# Side-chain swaps in a nanobody against a phage tail protein

The surface this nanobody covers, on a phage tail protein from Bacillales, consists of a proline-containing loop, the strand that follows it, part of another strand and the N-terminus of the chain shown.

Target sequence: MKETFLVKHAVGGRAFIDTGKHPVPYTWEQQGEQWLFSVQMDQPEQIAELLKWKDELNVFVFQEFENEPTRKLWFYVSGDGVQFTEDKGELTIVATSNITYIPDQFSAQ

Starting nanobody: QVQLQESGGGLVQAGDSLRLSCAASGRTDSIDAMGWFRQAPGKEREFVAGIFWNSGWTHYADFVKGRFTISRDNVKNTVYLQMNSLKPEDTAVYYCAAKTQVGSINFEENYDYWGQGTQVTVSS

Here is the predicted structure of the unmutated complex.
Amino acid sequence: MKETFLVKHAVGGRAFIDTGKHPVPYTWEQQGEQWLFSVQMDQPEQIAELLKWKDELNVFVFQEFENEPTRKLWFYVSGDGVQFTEDKGELTIVATSNITYIPDQFSAQ
Amino acid sequence: QVQLQESGGGLVQAGDSLRLSCAASGRTDSIDAMGWFRQAPGKEREFVAGIFWNSGWTHYADFVKGRFTISRDNVKNTVYLQMNSLKPEDTAVYYCAAKTQVGSINFEENYDYWGQGTQVTVSS
């Protein structure tokens, strides 16, 4: 499986994180009814800009499989779930819901 | 291709420590991250710990934070899992794995190369 992680501004679509263009270390997992993302970030201007717009973020995960359609997950995030821990260099994002779709089937419509 | 060779498993008592090693050979320049997974009898395989090769950034499963430490030796292309304060529930086959593509460190589906596993048994 190949995975791409994106954090974009909801208005205008600017990417603050796009691991397809600029890889960064990250993890994500479901915790109960929520999803937790953890990302290593060390660029102060990028971090500050993301946090400035934290109430207007969309989070995406794209999963490409060898013999299956690409799976796309779109996560809904509130600004209260977005935090940066300076001493760890770690951005955390809590998502409360997601939509999953398969773009090849969707684009045929 | 990447080949992985695990070592360091065995039988220990609760409270003991054990250090696992995993040596990588072949196309090691393609490694993005390495990780440890474990599988107890009758359970699904689960993520234990991972380390991103270039940055050294580590991630641990919640059940092992504070007891286990993953580290690497870039000269030997080897990762280690130092396991302290072992409990009977840590009994499992431990697998070393390597991923060569960008992706989250904690999903086994992101890992392309796997060792054969080493048994760790923790008695009461």

Numbering is sequential along each chain and follows no antibody scheme. At the start, the binder's CDR2 loop lies over target P25 to T27 and S38 to Q40, while CDR3 reaches target M1, E3, P23 and Y26 to W28.

Every structure and outcome here reflects how a prediction model sees the interface, and none is a laboratory measurement. Each mutant is made from, and compared with, the best design so far, called the incumbent. All swaps are in the binder.

## 1. D32→W and N110→Y

D32 in CDR1 has no steady contact with the target, and N110 in CDR3 only grazes target M1 and E3. Together the swaps are expected to enhance affinity, and this mutant becomes the incumbent.

W32 rests on target P23 and V24, while Y110 lies against M1 and E3 and hydrogen-bonds to E3 and Q63. Binder F52 gains contact with target Y26, and binder I105 loses its backbone bond there. Both new rings plausibly cover unused surface, though their contributions cannot be separated.

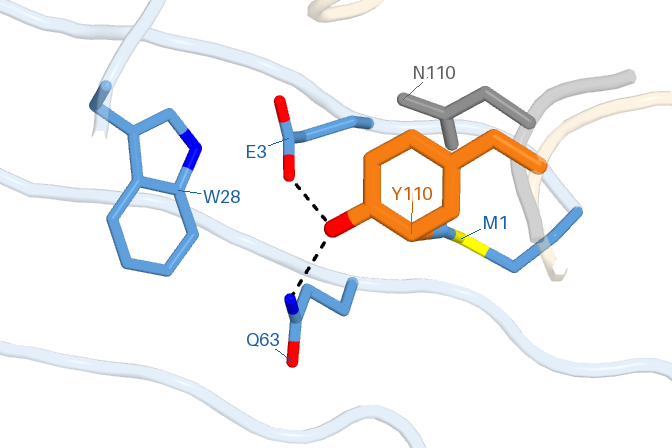
N110→Y, with the old side chain in gray, the new one in orange and target M1, E3, W28 and Q63 in blue. Each close-up shows one of several predicted models, with close polar atoms joined by dashes; the text counts only contacts that most of the models share.

## 2. F52→K

F52 in CDR2 sits against target P25 and Y26. With lysine, predicted affinity falls sharply, and the binder can no longer be placed reliably. A flexible, charged chain is probably a poor substitute for a flat ring against proline and tyrosine.

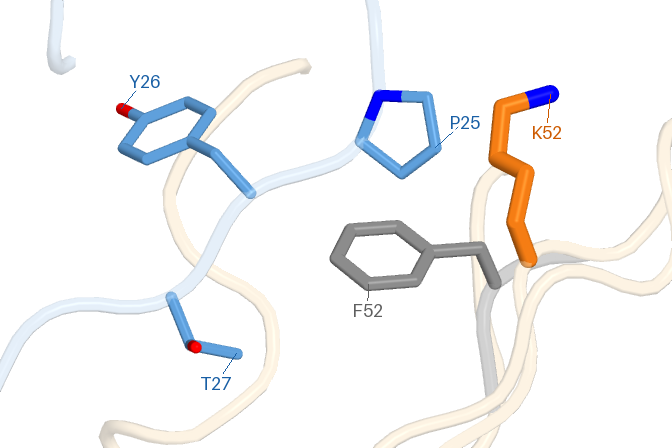
F52→K beside target P25, Y26 and T27.

## 3. Y110→I

Y110 touches target M1 and E3 and hydrogen-bonds to E3 and Q63. Isoleucine leaves predicted affinity about level, so the incumbent keeps tyrosine.

I110 retains only the M1 contact, while binder S104 gains a hydrogen bond to target E3. Nonpolar contact with methionine may matter more here than the tyrosine's hydrogen bonds.

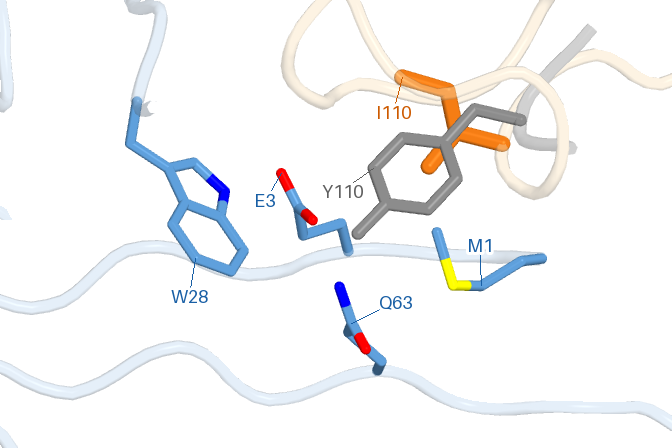
Y110→I with target M1, E3, W28 and Q63.

## 4. V102→I

V102 in CDR3 leans on target P23 and shares a backbone hydrogen bond with E3. Predicted affinity is essentially unchanged, and valine stays. I102 still meets P23 but lacks the backbone bond, so the extra carbon seems to be tolerated without adding anything.

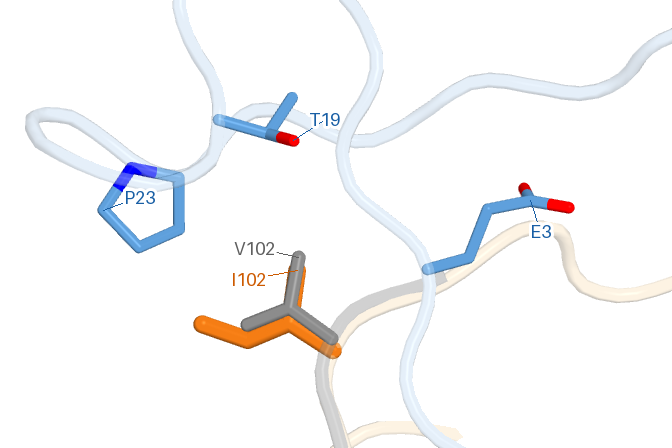
V102→I near target E3, T19 and P23.

## 5. S104→M

S104 in CDR3 nestles against target Y26, bonding through its backbone to E3 and through its hydroxyl to the backbone of W28. The swap is predicted to destabilize the complex severely.

No dependable arrangement emerges. Methionine is longer and cannot replace the hydroxyl's hydrogen bond, and either difference could be responsible.

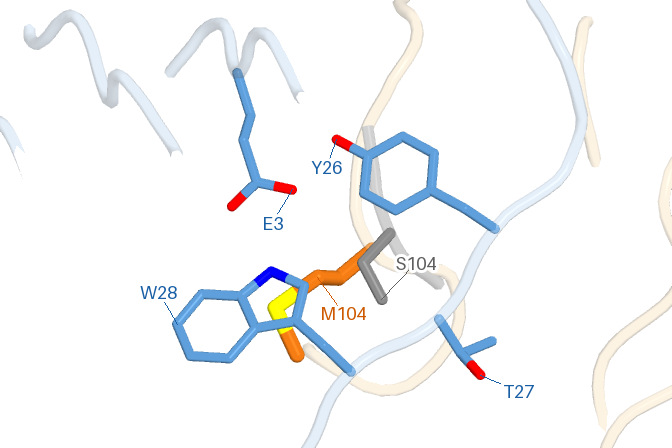
S104→M among target E3, Y26, T27 and W28.

## 6. S104→E

Glutamate now replaces the serine that bonds to the backbone of target W28. Predicted affinity decreases steeply, leaving the binder's position uncertain. Polarity alone appears insufficient, and a negative charge may be unwelcome near target E3 and E29.

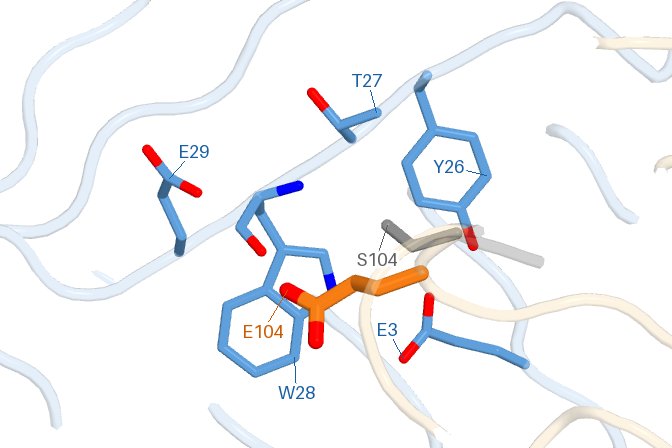
S104→E overlaid on the incumbent's pose, with target E3, Y26, W28 and E29.

## 7. S55→D and G103→W

S55 in CDR2 hydrogen-bonds to target Q40, and G103 in CDR3 brushes target E3 and Y26. This pair is expected to reduce affinity greatly.

There is no trustworthy complex to inspect. Tryptophan could crowd the glycine's site, or aspartate could disturb the bond to Q40, but neither swap can be singled out.

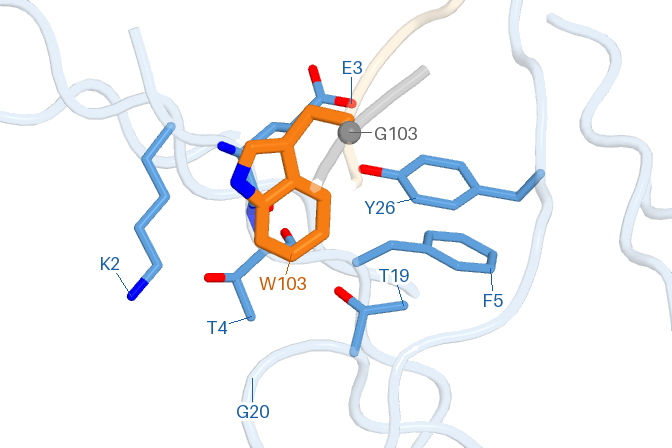
G103→W overlaid on the incumbent's pose, with target residues including K2, E3, T19 and Y26.

## 8. W57→I and I105→Q

W57 in CDR2 spreads across target P25, Y26, S38, V39, Q40 and E90, while I105 in CDR3 touches target T27. Predicted affinity falls far below the incumbent's.

The binding geometry is unresolved. Isoleucine probably cannot cover what tryptophan does, and glutamine makes a nonpolar contact polar, so both may contribute.

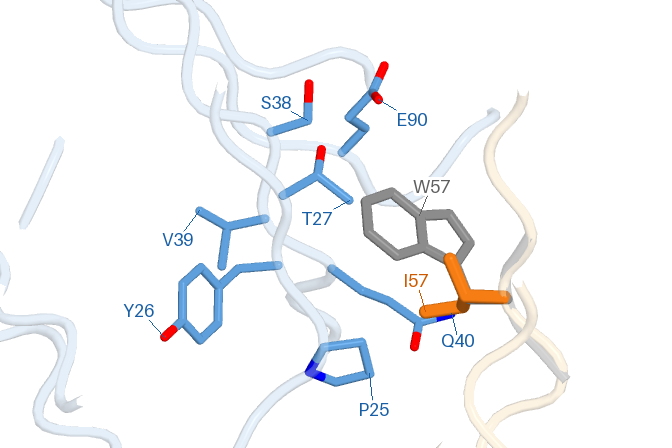
W57→I overlaid on the incumbent's pose, with target P25 to T27, S38 to Q40 and E90.

## 9. G103→Y and Y110→S

G103 scarcely meets target E3 and Y26, whereas Y110 engages target M1, E3 and Q63. The swaps are predicted to destabilize the complex strongly, and no clear binding mode remains. Added bulk at 103, lost bulk at 110, or both could account for this.

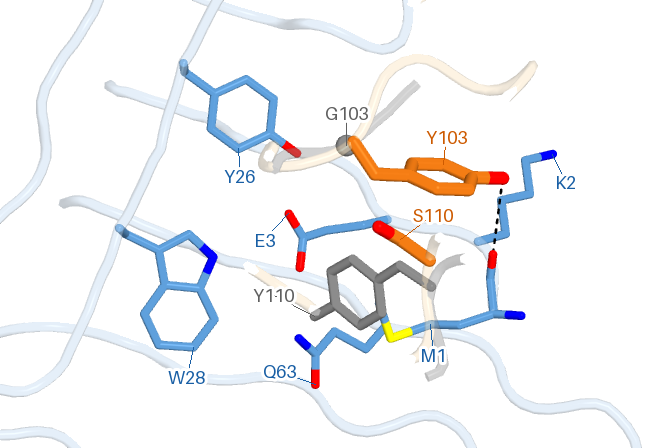
G103→Y and Y110→S with target M1, K2, E3, Y26, W28 and Q63.

## 10. F52→Y and V102→I

F52 lies on target P25 and Y26, and V102 contacts target P23 and the backbone of E3. Predicted affinity decreases greatly, with no reliable placement of the binder.

Because V102→I alone is neutral, suspicion falls on F52→Y, whose added hydroxyl may not fit a snug site. An effect of the combination remains possible.

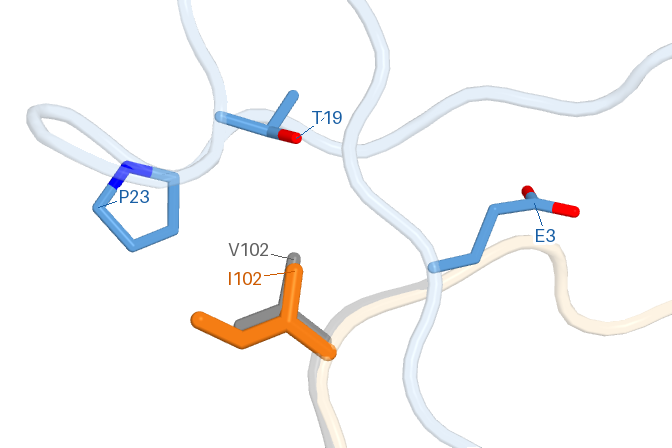
V102→I beside target E3, T19 and P23.

## 11. W32→K

W32 covers P23 and V24 in the target's loop. Lysine is expected to reduce affinity sharply, and its contacts cannot be assigned with confidence. This nonpolar patch likely suits a broad ring much better than a charged chain.

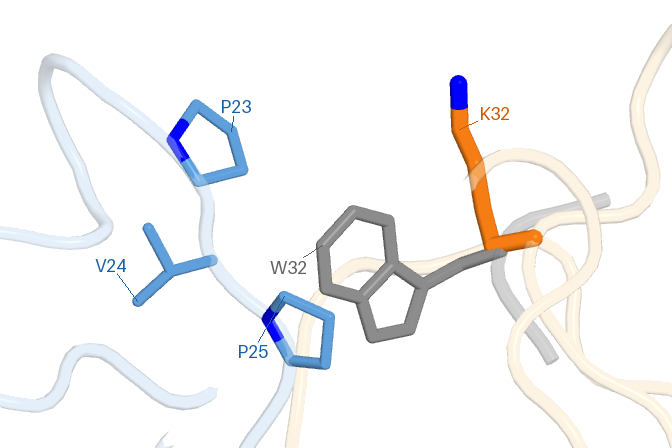
W32→K next to target P23, V24 and P25.

## 12. G103→L

G103, which has no side chain, makes only glancing contact with target E3 and Y26. With leucine, predicted affinity falls.

L103 presses against target K2 and E3, but neighboring binder S104 loses its backbone bond to E3. A side chain here may shift the loop, costing more than the added contact returns.

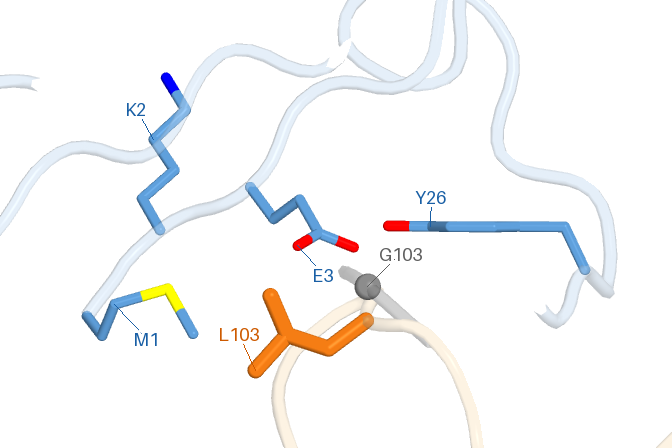
G103→L with target M1, K2, E3 and Y26.

## 13. S104→D

S104 links target E3, Y26 and the backbone of W28. Aspartate is predicted to destabilize the complex greatly, and the binder finds no convincing position. The short acid fares like the longer glutamate, suggesting that charge matters as well as length.

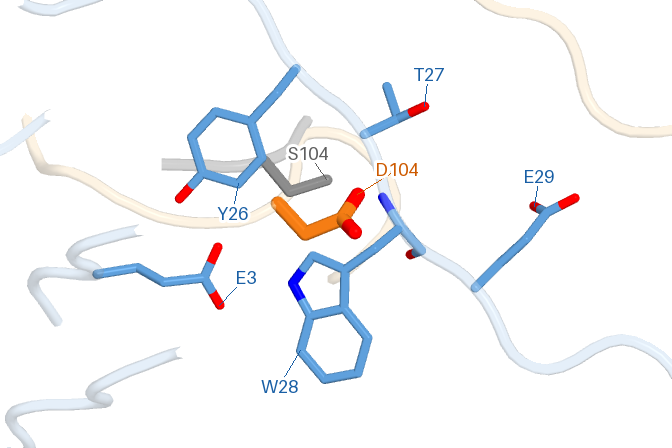
S104→D overlaid on the incumbent's pose, with target E3, Y26, W28 and E29.

## 14. F52→L and S104→D

This mutant replaces both the ring lying on target P25 and Y26 and the serine bonded to target W28. Predicted affinity falls steeply, and the interface is undefined. S104→D does as much alone, so little can be learned about leucine at 52.

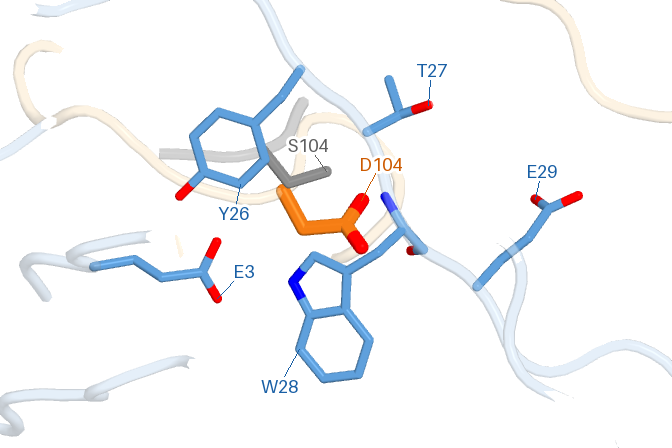
S104→D in the double mutant, overlaid on the incumbent's pose beside target E3 and Y26 to E29.

## 15. Y110→G

Glycine removes the side chain that reaches target M1, E3 and Q63. A large decrease in predicted affinity follows, with no well-defined complex.

Since isoleucine is tolerated, this position seems to need some bulk against M1. Glycine may also make CDR3 too flexible.

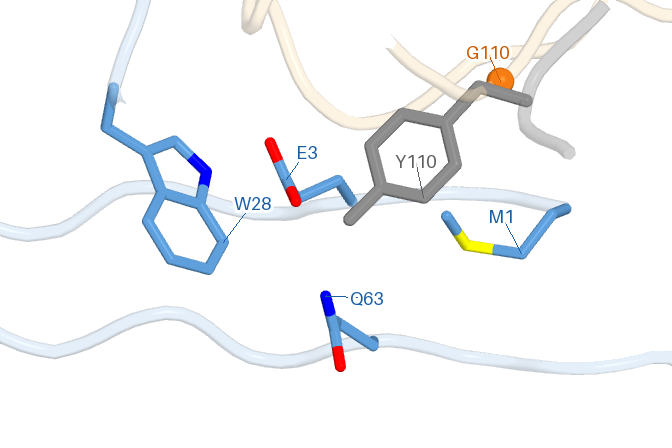
Y110→G overlaid on the incumbent's pose, with target M1, E3, W28 and Q63.

## 16. S104→N

S104 touches target Y26 and bonds to E3 and the backbone of W28. With asparagine, predicted affinity rises sharply, and the swap joins W32 and Y110 in the incumbent.

N104 keeps both bonds, adds one from its backbone to target Y26, and settles against T27 and W28. Binder N106 gains a hydrogen bond to target E29, while binder F107 eases away from W28. Asparagine is about the size of aspartate but is neutral and donates hydrogen bonds, which probably suits this stretch of backbone flanked by acids.

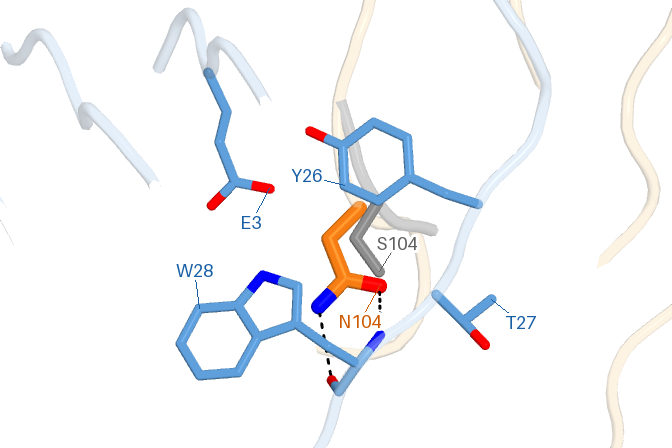
S104→N among target E3, Y26, T27 and W28.

## 17. V102→N and Y110→W

V102 rests on target P23, and Y110 contacts target M1, E3 and Q63. The pair is expected to reduce affinity and is not kept.

N102 adds a bond to the backbone of target V24. W110 spreads over target M1, K2, E3, Q63 and F65, still bonding to E3. Target T27 gains a bond from binder N104 but loses its packing with binder F52 and I105. That central loss may outweigh the gains, though it cannot be traced to either swap.

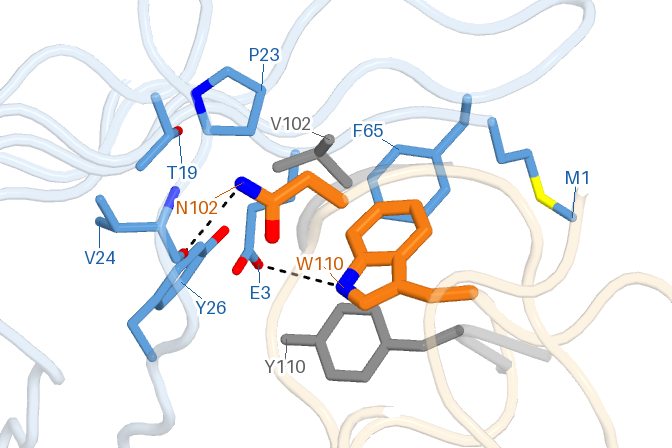
V102→N and Y110→W with target residues including M1, E3, P23, V24 and F65.

## 18. F107→H

In the incumbent, F107 in CDR3 only skims target W28. Histidine is predicted to stabilize the complex, and the swap is carried forward.

H107 makes no lasting target contact. Binder N104 loses its backbone bond to target Y26, and binder Y110 loses its hold on E3. The contacts do not explain this gain.

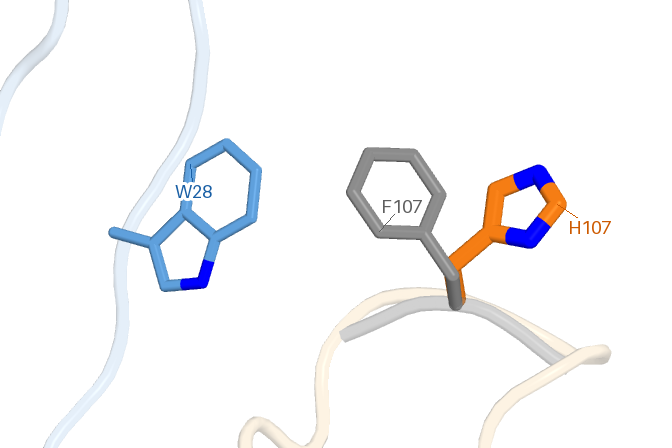
F107→H near target W28.

## 19. F52→Y and Y110→N

F52 now lies across target P25, Y26 and T27, while Y110 rests on target M1. Predicted affinity decreases sharply, so the incumbent stands.

Y52 keeps P25 and bonds to the backbone of Y26, but no longer packs against Y26 or T27. N110 hardly reaches M1 and E3. Elsewhere, binder W57 trades target V39 for T27, binder V102 gains Y26, and binder W32 and Q101 lose V24 and K2, respectively. Thinner packing is a plausible cause, with each swap's share unknown.

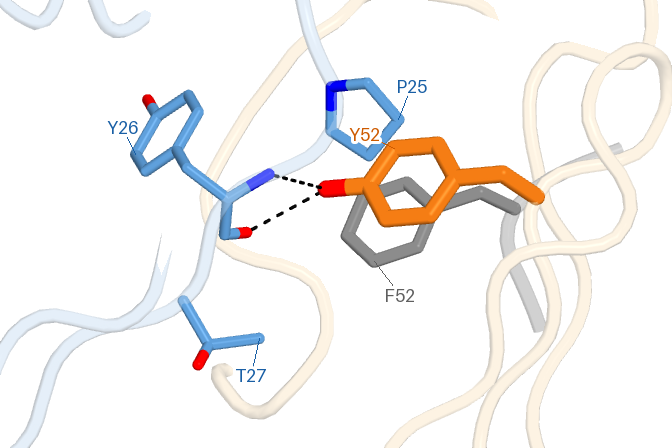
F52→Y against target P25, Y26 and T27.

## The resulting design

The best design overall carries D32→W, S104→N, F107→H and N110→Y. Its interface is confidently modelled, and its predicted affinity is far above that of the starting nanobody.

Final sequence: QVQLQESGGGLVQAGDSLRLSCAASGRTDSIWAMGWFRQAPGKEREFVAGIFWNSGWTHYADFVKGRFTISRDNVKNTVYLQMNSLKPEDTAVYYCAAKTQVGNINHEEYYDYWGQGTQVTVSS

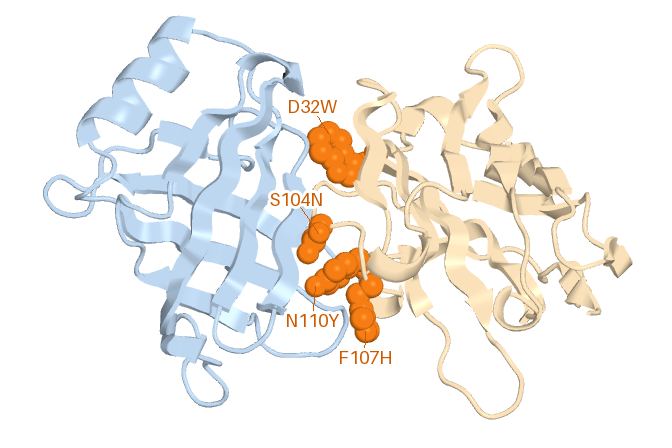
The whole final complex, with the target in pale blue, the binder in pale orange and the side chains that differ from the start as orange spheres.

## What this target wants from a binder

The predictions favor aromatic rings over the target's loop and nearby strands: binder W32 on P23 and V24, F52 on P25 to T27, and W57 reaching S38 to Q40, although W57 is never changed alone. At binder position 104 they favor a compact, neutral hydrogen-bond donor facing the backbone of target W28, with asparagine well ahead of serine.

Binder position 110 appears to need hydrophobic bulk against target M1, which tyrosine or isoleucine supplies. Position 102 accepts valine or isoleucine, 103 is best left as glycine among the residues tried, and histidine is preferred to phenylalanine at 107 for reasons that remain unclear.

The predictions argue against lysine at 32 or 52, acids or methionine at 104, bulk at 103, glycine at 110 and probably tyrosine at 52. Extra contacts seem of little value when they disturb the packing and backbone bonds already in place.